# Designing a minibinder for a phage tail fibre domain

The target is a phage tail fibre protein N-terminal domain-containing protein from Escherichia coli.

Target sequence: MSTTTRKFKTVITDTGAKKLAQAAAPDGKPVRLTHMAVGDGGGTLPTPDSKQTRLVHEVWRHTVNRVILDATHQNRIIAELVIPPETGGFWIREIGVFDEHGDLIAVGNTAESYKPAVAEGSGRAQTFRTILTVSQHCHRGAYRG

Starting binder sequence: EERDFRAKVKEGDSIEVTIYRDEDGEVFAVLRLDDSNYTQVPLFVYRGLLAVMFFDREENAFVIYAYDIN

Modelled complex:
């Protein structure tokens, strides 16, 4: 596809940038990302800002459970968030990724999607996948099957 | 000024990740992981840092090692 306007993006926060720099220092410790959260943007689609320390309006948070490397775009990471049937009644407009200290490391917006609140026994789990594109031209990951 | 990097992953009792500069094929870094639960190692460059990322299935965490590439 020749012309692509990126409507949604994920950025590394200023806090994330500092922690990555610290991890690169001699004897630096790696950065550990432990949680993801979704938010409703306060009612509108937010624009991610590297100065953020929190989502505009967080509505749900969960431990990181699964990540899939896109086999055709090795500079993309697809994070998967499964929202159970009993959780809902909110829009999803933004996603945040947090480290083991609770600091926001990356923040992005996403296509608006509504997660309904449903009664137990009649609800459905919904799976939301987001693309954490860290660089379109960064580098190819190599792996063996 | 942008440089491409590539990783080669060897699995065994532990995981060995060798990172190369694409320009000359020179080994830039070797990362040895004692846990065989890691199967994918994405790379990215950010503001002069090379980030090497993998998923720790035992701790349910992304772990990012970083290197100064200058």
């Amino acid at each position: 596809m020749s012309t692509t306007t990126r409507k949604f993006k994920t950025v590394i926060t200023d806090t994330g940038a500092k922690k990555l720099a610290q991890a690169a220092a001699p004897d630096g410790k790696p950065v550990r990302l432990t949680h993801m959260a979704v938010g409703d943007g306060g009612g509108t689609l937010p624009t991610p800002d590297s100065k953020q320390t929190r989502l505009v309006h967080e509505v749900w948070r969960h431990t990181v459970n699964r990540v899939i490397l896109d086999a055709t775009h090795q500079n993309r990471i697809i994070a998967e968030l499964v929202i159970p049937p009993e959780t809902g009644g909110f829009w999803i407009r933004e996603i945040g990724v947090f480290d083991e200290h609770g600091d926001l490391i990356a923040v992005g917006n996403t296509a608006e999607s509504y997660k309904p609140a449903v009664a137990e026994g009649s609800g459905r789990a919904q799976t939301f996948r987001t693309i954490l594109t860290v660089s379109q031209h960064c580098h190819r990951g190599a792996y063996r099957g | 000024e942008e440089r491409d990097f590539r990783a080669k992953v060897k699995e065994g009792d532990s995981i060995e990740v060798t990172i190369y500069r694409d320009e000359d094929g020179e080994v830039f870094a070797v990362l040895r992981l004692d846990d065989s639960n890691y199967t994918q190692v994405p790379l990215f460059v950010y503001r002069g840092l090379l980030a090497v990322m993998f998923f720790d299935r035992e701790e349910n965490a992304f772990v990012i090692y970083a290197y100064d590439i200058n």

All structures and binding changes here are computed predictions, unconfirmed by measurement.

## 1. Positions 60 and 61

Binder residues Asn60 and Ala61 lie on a strand, just grazing the target around Leu33 and Thr34. What happens with Asn60→Ile + Ala61→Phe?

The mutant is predicted to weaken binding greatly, and no reliable complex emerges. The larger side chains may crowd this edge, though neither can be blamed alone.

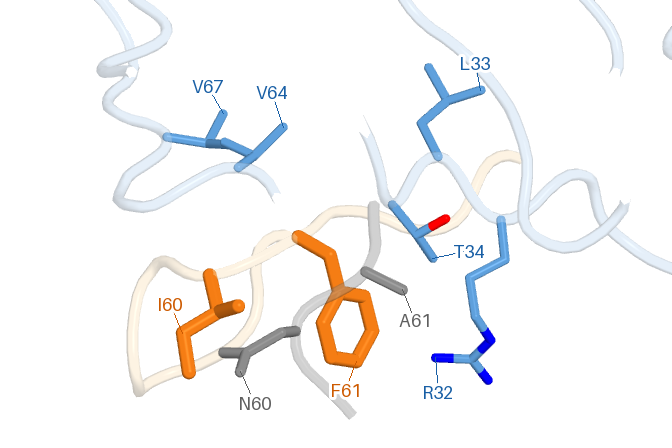
Asn60→Ile + Ala61→Phe near target Arg32, Leu33 and Thr34, with old side chains gray, new ones orange and target residues blue. Throughout, dashed lines are the polar contacts of just the one model drawn; only those that persist from model to model count as bonds in the text.

## 2. Positions 49 and 61

The binder's Leu49 rests against the target's helical Leu20 and Ala21. How does Leu49→Glu + Ala61→Arg fare?

It is predicted to impair binding severely, leaving the binder's placement uncertain. Burying a charge against a nonpolar helix is probably costly, and position 61 may again lack room.

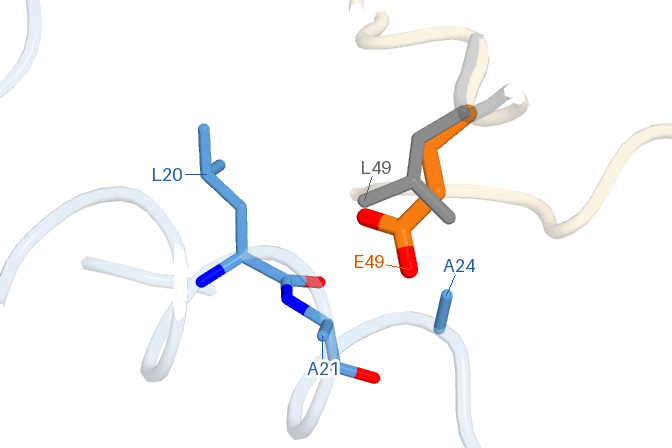
Leu49→Glu, overlaid on the earlier pose, with target Leu20, Ala21 and Ala24.

## 3. Positions 60 and 66

Binder Ala66 nestles against target Ala23 and Ala24. What would you expect from Asn60→Phe + Ala66→Leu?

The pair is predicted to weaken binding sharply, with no dependable docking. Alanines meet at close range, so leucine may push the helix away, although Phe60 could also contribute.

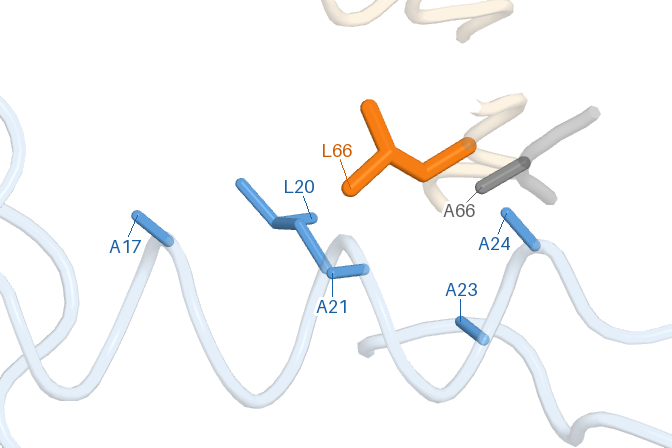
Ala66→Leu beside target Leu20, Ala23 and Ala24.

## 4. Positions 6 and 46

Binder Arg6 brushes target Arg140, while Tyr46 covers target Ile12 and Ala17. What does Arg6→Lys + Tyr46→Asn do?

Predicted binding is essentially unchanged, so the starting design stays. The binder shifts, with Lys6 skimming target His137 and His139 and Asn46 keeping Ile12. A new salt bridge from binder Arg47 to target Asp14 may offset lost packing.

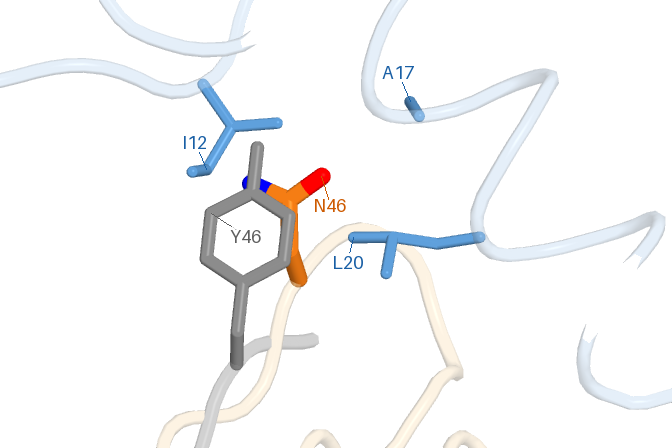
Tyr46→Asn with target Ile12, Ala17 and Leu20.

## 5. Positions 46 and 62

Binder Phe62 forms a backbone hydrogen bond with target Leu33 and lies against Leu33, Val64 and Val67. Where does Tyr46→Gln + Phe62→Tyr lead?

This mutant is predicted to impair binding greatly and yields no trustworthy complex. Since position 46 accepted a similar amide, suspicion falls on placing a hydroxyl in Phe62's nonpolar pocket.

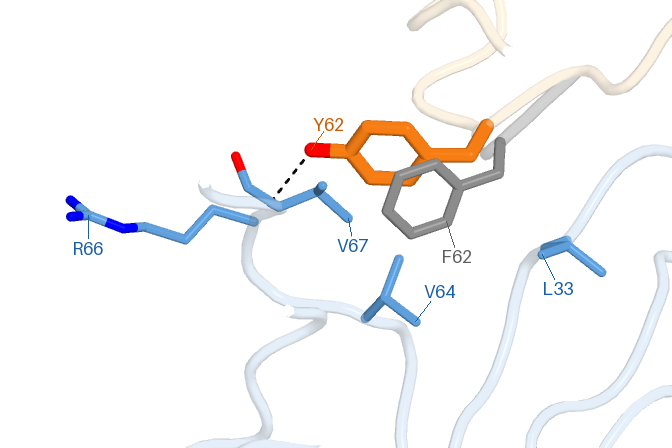
Phe62→Tyr among target Leu33, Val64, Arg66 and Val67.

## 6. Positions 44 and 64

Binder Phe44 touches target Val134 and Cys138. Binder Ile64 meets target Leu20 and Leu33, with a backbone hydrogen bond to Val31. What follows from Phe44→His + Ile64→His?

The replacements are predicted to weaken binding drastically, and the binder finds no settled position. Histidine's polar ring probably suits one or both greasy sites poorly.

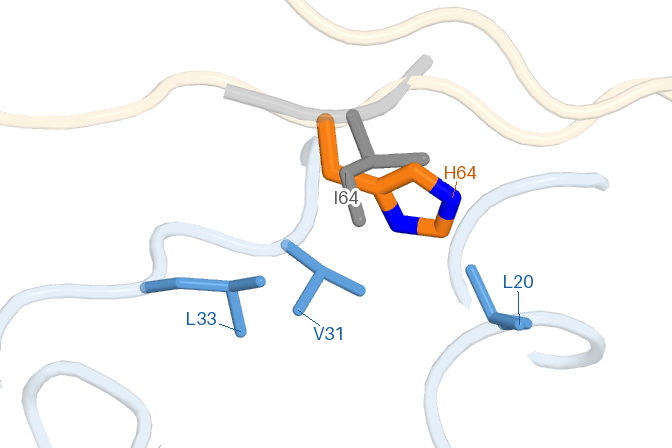
Ile64→His, overlaid on the earlier pose, with target Leu20, Val31 and Leu33.

## 7. Positions 59 and 68

The binder's loop residue Glu59 lightly touches target Arg32, and Asp68 grazes target Ala24. What happens when Glu59→Arg + Asp68→Arg reverses both charges?

The mutant is predicted to strengthen binding and becomes the best design so far. Arg68 skims target Ala21 and Ala24, while binder Phe62 gains target Leu132 and Pro42 loses target Leu69. Arg59 sits near the like-charged Arg32, so the contacts offer no clear explanation.

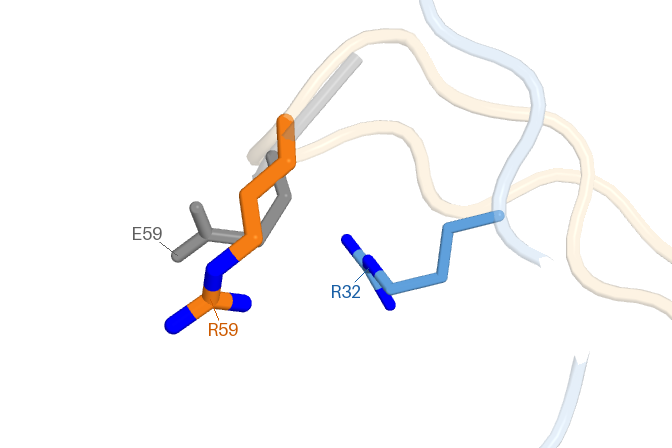
Glu59→Arg beside target Arg32.

## 8. Positions 65 and 70

Binder Tyr65 leans on target Pro30, whereas the terminal Asn70 has no lasting partner. How does Tyr65→Glu + Asn70→Glu compare with the best design so far?

It is predicted to impair binding. Glu65 hardly reaches Pro30, Glu70 stays free, and the binder shifts, losing packing at Phe55 and some at Phe62. Aromatic rings stack well on proline, so removing the ring probably matters.

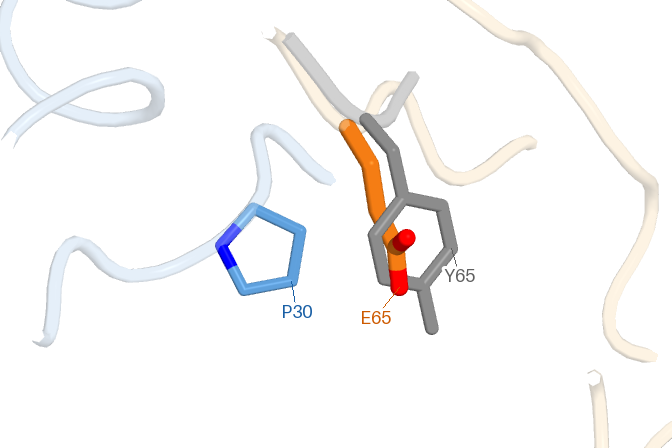
Tyr65→Glu beside target Pro30.

## 9. Positions 63 and 68

Binder Val63 sits against target Pro30 and Arg32, and Arg68 lies at the fringe of the target's helix. What comes of Val63→Ala + Arg68→Met?

The pair is predicted to weaken binding. Met68 settles on target Ala24, but Ala63 only grazes its neighbours, and binder Phe62 loses packing against target Leu33 and Ile77. Valine's branch may help seat this strand.

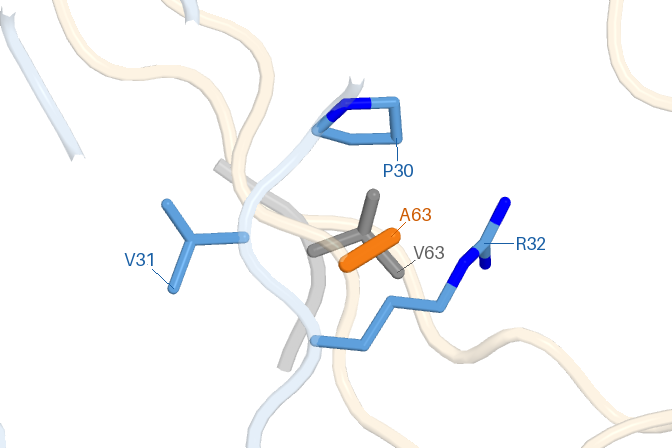
Val63→Ala with target Pro30, Val31 and Arg32.

## 10. Positions 54 and 60

Binder Phe54 has no persistent target contact, and Asn60 brushes target residues including Val64 and Asn65. What would Phe54→Leu + Asn60→Tyr do?

This mutant is predicted to improve binding, making it the best design so far. The pose shifts and Tyr60 lies against target Asn65, while Leu54 still has no partner. Either replacement could be responsible, but an accepted ring at 60 suggests that positions 61 and 66 caused the trouble in mutants 1 and 3.

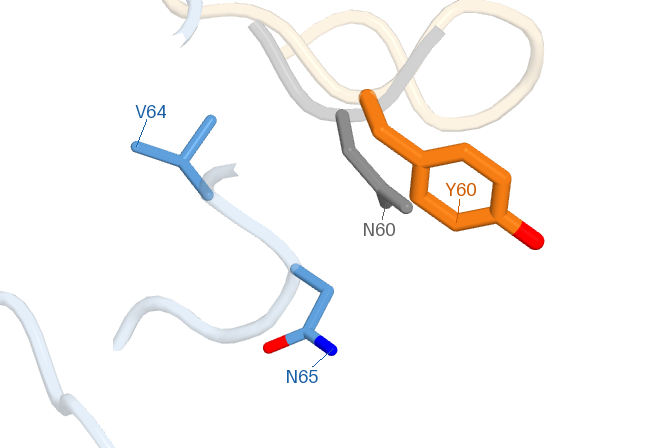
Asn60→Tyr with target Val64 and Asn65.

## 11. Positions 1 and 65

Binder Glu1 makes no regular contact, and Tyr65 still rests on target Pro30. How does Glu1→Tyr + Tyr65→Val turn out?

It is predicted to weaken binding. In a shifted pose, Tyr1 finds no partner and Val65 keeps Pro30. Valine may cover proline less well than a ring does, though the contacts leave the cause open.

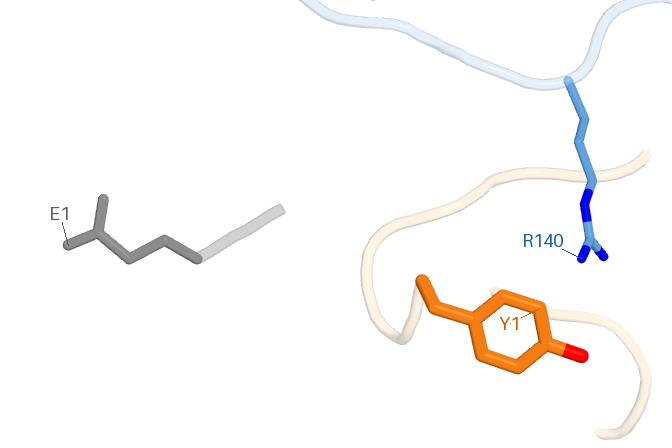
Glu1→Tyr near target Arg140, with the old binder overlaid on the new pose.

## 12. Positions 49 and 65

Binder Leu49 holds target Leu20 and Ala21, and Tyr65 covers target Pro30. What is the effect of Leu49→Asn + Tyr65→Arg?

The combination is predicted to impair binding heavily, with no credible placement. Both sites trade nonpolar surface for polar groups, so either could explain the loss.

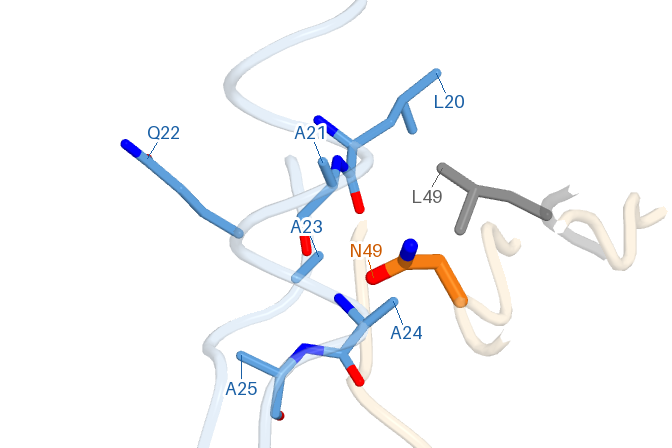
Leu49→Asn, overlaid on the earlier pose, along the target stretch from Leu20 to Ala25.

## 13. Positions 49 and 68

Binder Leu49 and Arg68 face the same target helix, the first snugly and the second loosely. What about Leu49→Tyr + Arg68→Ile?

The mutant is predicted to weaken binding greatly, and its docking is unresolved. Glutamate, asparagine and tyrosine at 49 have all accompanied large losses, suggesting that leucine's size and nonpolar character both count, although none was tested alone.

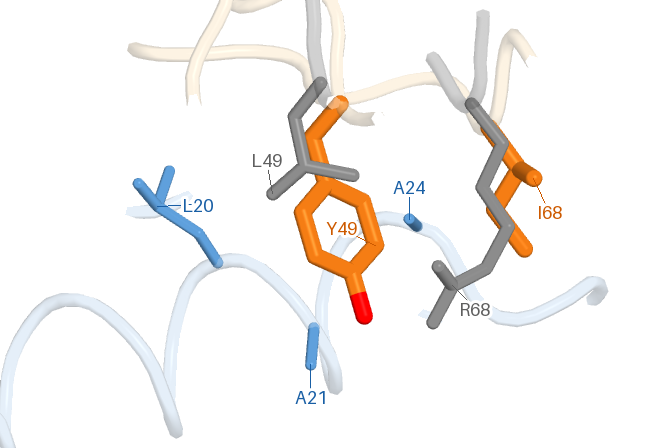
Leu49→Tyr + Arg68→Ile with target Leu20, Ala21 and Ala24.

## 14. Positions 5 and 46

Binder Phe5 grazes target Gln74, and Tyr46 now touches target Ile12, Ala17 and His137. What happens when Phe5→Tyr + Tyr46→Phe adds one hydroxyl and removes another?

Predicted binding stays about level, and neither replacement is kept. The binder shifts, Tyr5 skims target His137 through His139, and Phe46 retains Ile12 and Ala17. The hydroxyl at 46 seems dispensable.

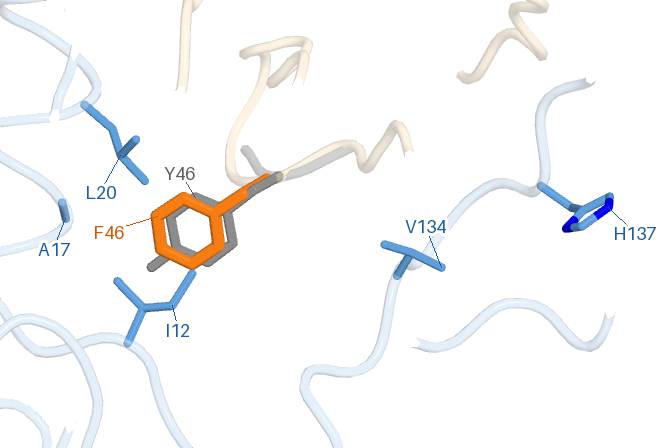
Tyr46→Phe with target Ile12, Ala17, Leu20, Val134 and His137.

## 15. Positions 2 and 44

The binder's loop residue Glu2 lies against target Arg144 in a salt bridge, and Phe44 contacts target Val134. How does Glu2→Ile + Phe44→Ala fare?

It is predicted to impair binding severely, giving no reliable complex. Isoleucine cannot pair with a charge, and alanine probably leaves a gap, so both may contribute.

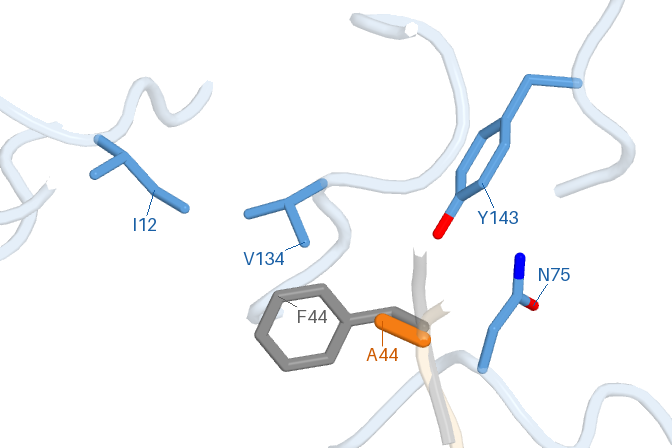
Phe44→Ala, overlaid on the earlier pose, with target Ile12, Asn75, Val134 and Tyr143.

## 16. Positions 45 and 66

Binder Val45 has no consistent partner in this pose, while Ala66 abuts target Ala23 and Ala24. What would you expect of Val45→Trp + Ala66→Gln?

The pair is predicted to weaken binding sharply, leaving the arrangement uncertain. As with leucine earlier, position 66 may be too tight, though tryptophan's bulk could also interfere.

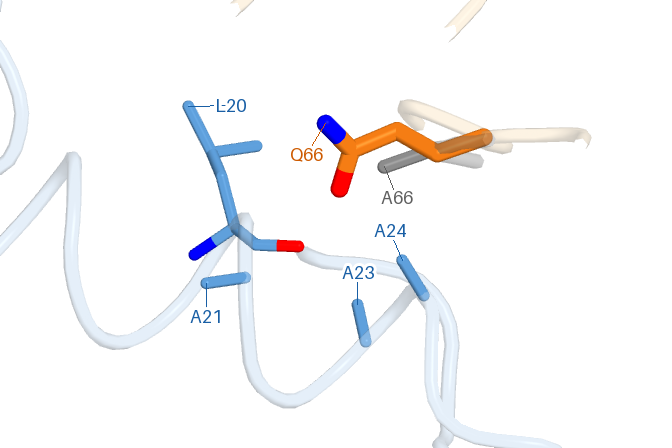
Ala66→Gln with target Leu20, Ala21, Ala23 and Ala24.

## 17. Positions 2 and 55

Binder Glu2 pairs with target Arg144, and Phe55 rests on target Val67. What does Glu2→Leu + Phe55→Leu bring?

This mutant is predicted to impair binding greatly. Neither leucine holds a target contact, the pose shifts, and binder Gln40 loses target Leu69. The missing salt bridge, the shorter reach at 55, or both are plausible causes.

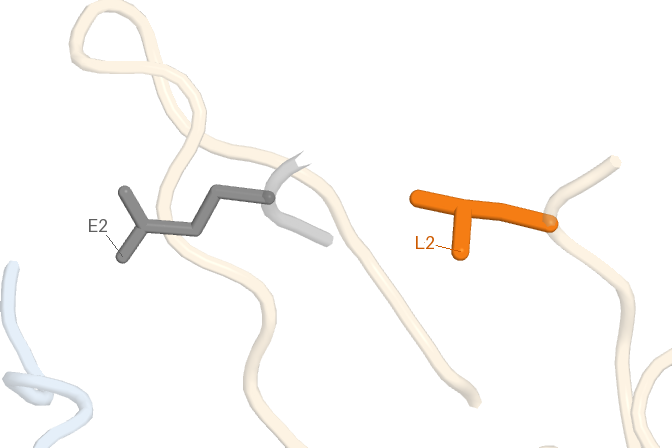
Glu2→Leu, with the old binder overlaid on the new pose and no target residue close enough to draw.

## 18. Positions 42 and 65

The binder's strand residue Pro42 touches target Leu69 and Ile77, and Tyr65 lies on target Pro30. What results from Pro42→Arg + Tyr65→Phe?

The mutant is predicted to strengthen binding, and both replacements are kept. In a shifted pose, Arg42 lies against Leu69 and Phe65 preserves the ring on Pro30. Replacing proline may make the strand more regular, but neither change is isolated.

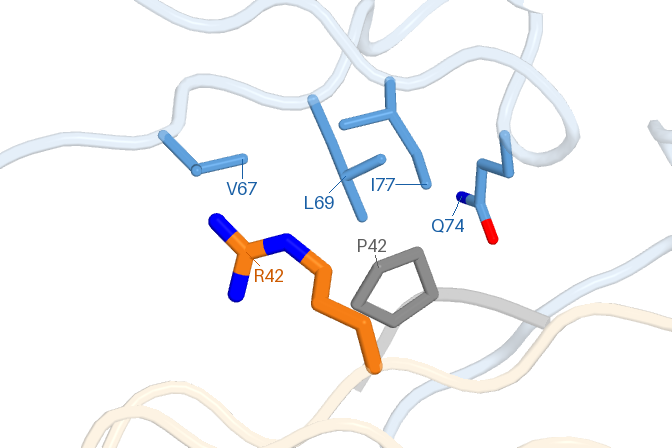
Pro42→Arg with target Val67, Leu69, Gln74 and Ile77.

## What the target wants

Mutant 18 is the best design overall and is predicted to bind far more strongly than the start. It carries Pro42→Arg + Phe54→Leu + Glu59→Arg + Asn60→Tyr + Tyr65→Phe + Asp68→Arg.

Final binder sequence: EERDFRAKVKEGDSIEVTIYRDEDGEVFAVLRLDDSNYTQVRLFVYRGLLAVMLFDRERYAFVIFAYRIN

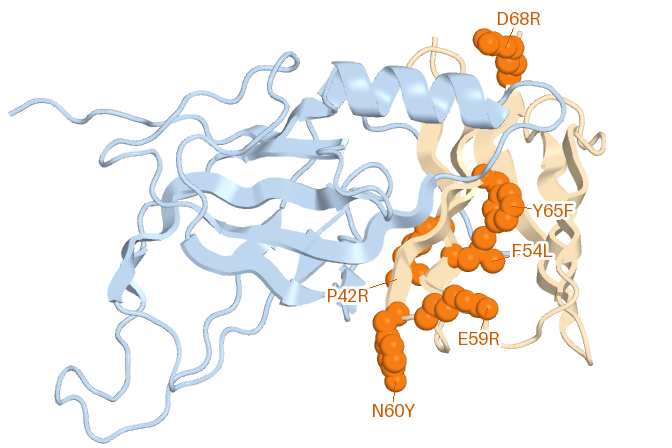
The final complex, with the target pale blue, the binder pale orange and side chains that differ from the start as orange spheres.

The predictions favor a binder strand whose Phe62 and Ile64 form backbone hydrogen bonds with target Leu33 and Val31 while burying nonpolar side chains. Along that strand, they favor valine at 63, an aromatic ring at 65 over target Pro30, and small residues at 61 and 66.

Nearby, they favor binder Leu49 against target Leu20 and Ala21, and phenylalanine at 44 and 55. Binder Asp56 retains its salt bridge to target Arg32, while position 46 appears more forgiving. Glu2 seems worth keeping, although its salt bridge is not evident in the final model.

Because replacements came in pairs, these preferences are inferences. The predictions argue against polar groups at binder positions 44, 49, 62 and 64, added bulk at 61 or 66, and losing the ring at 65.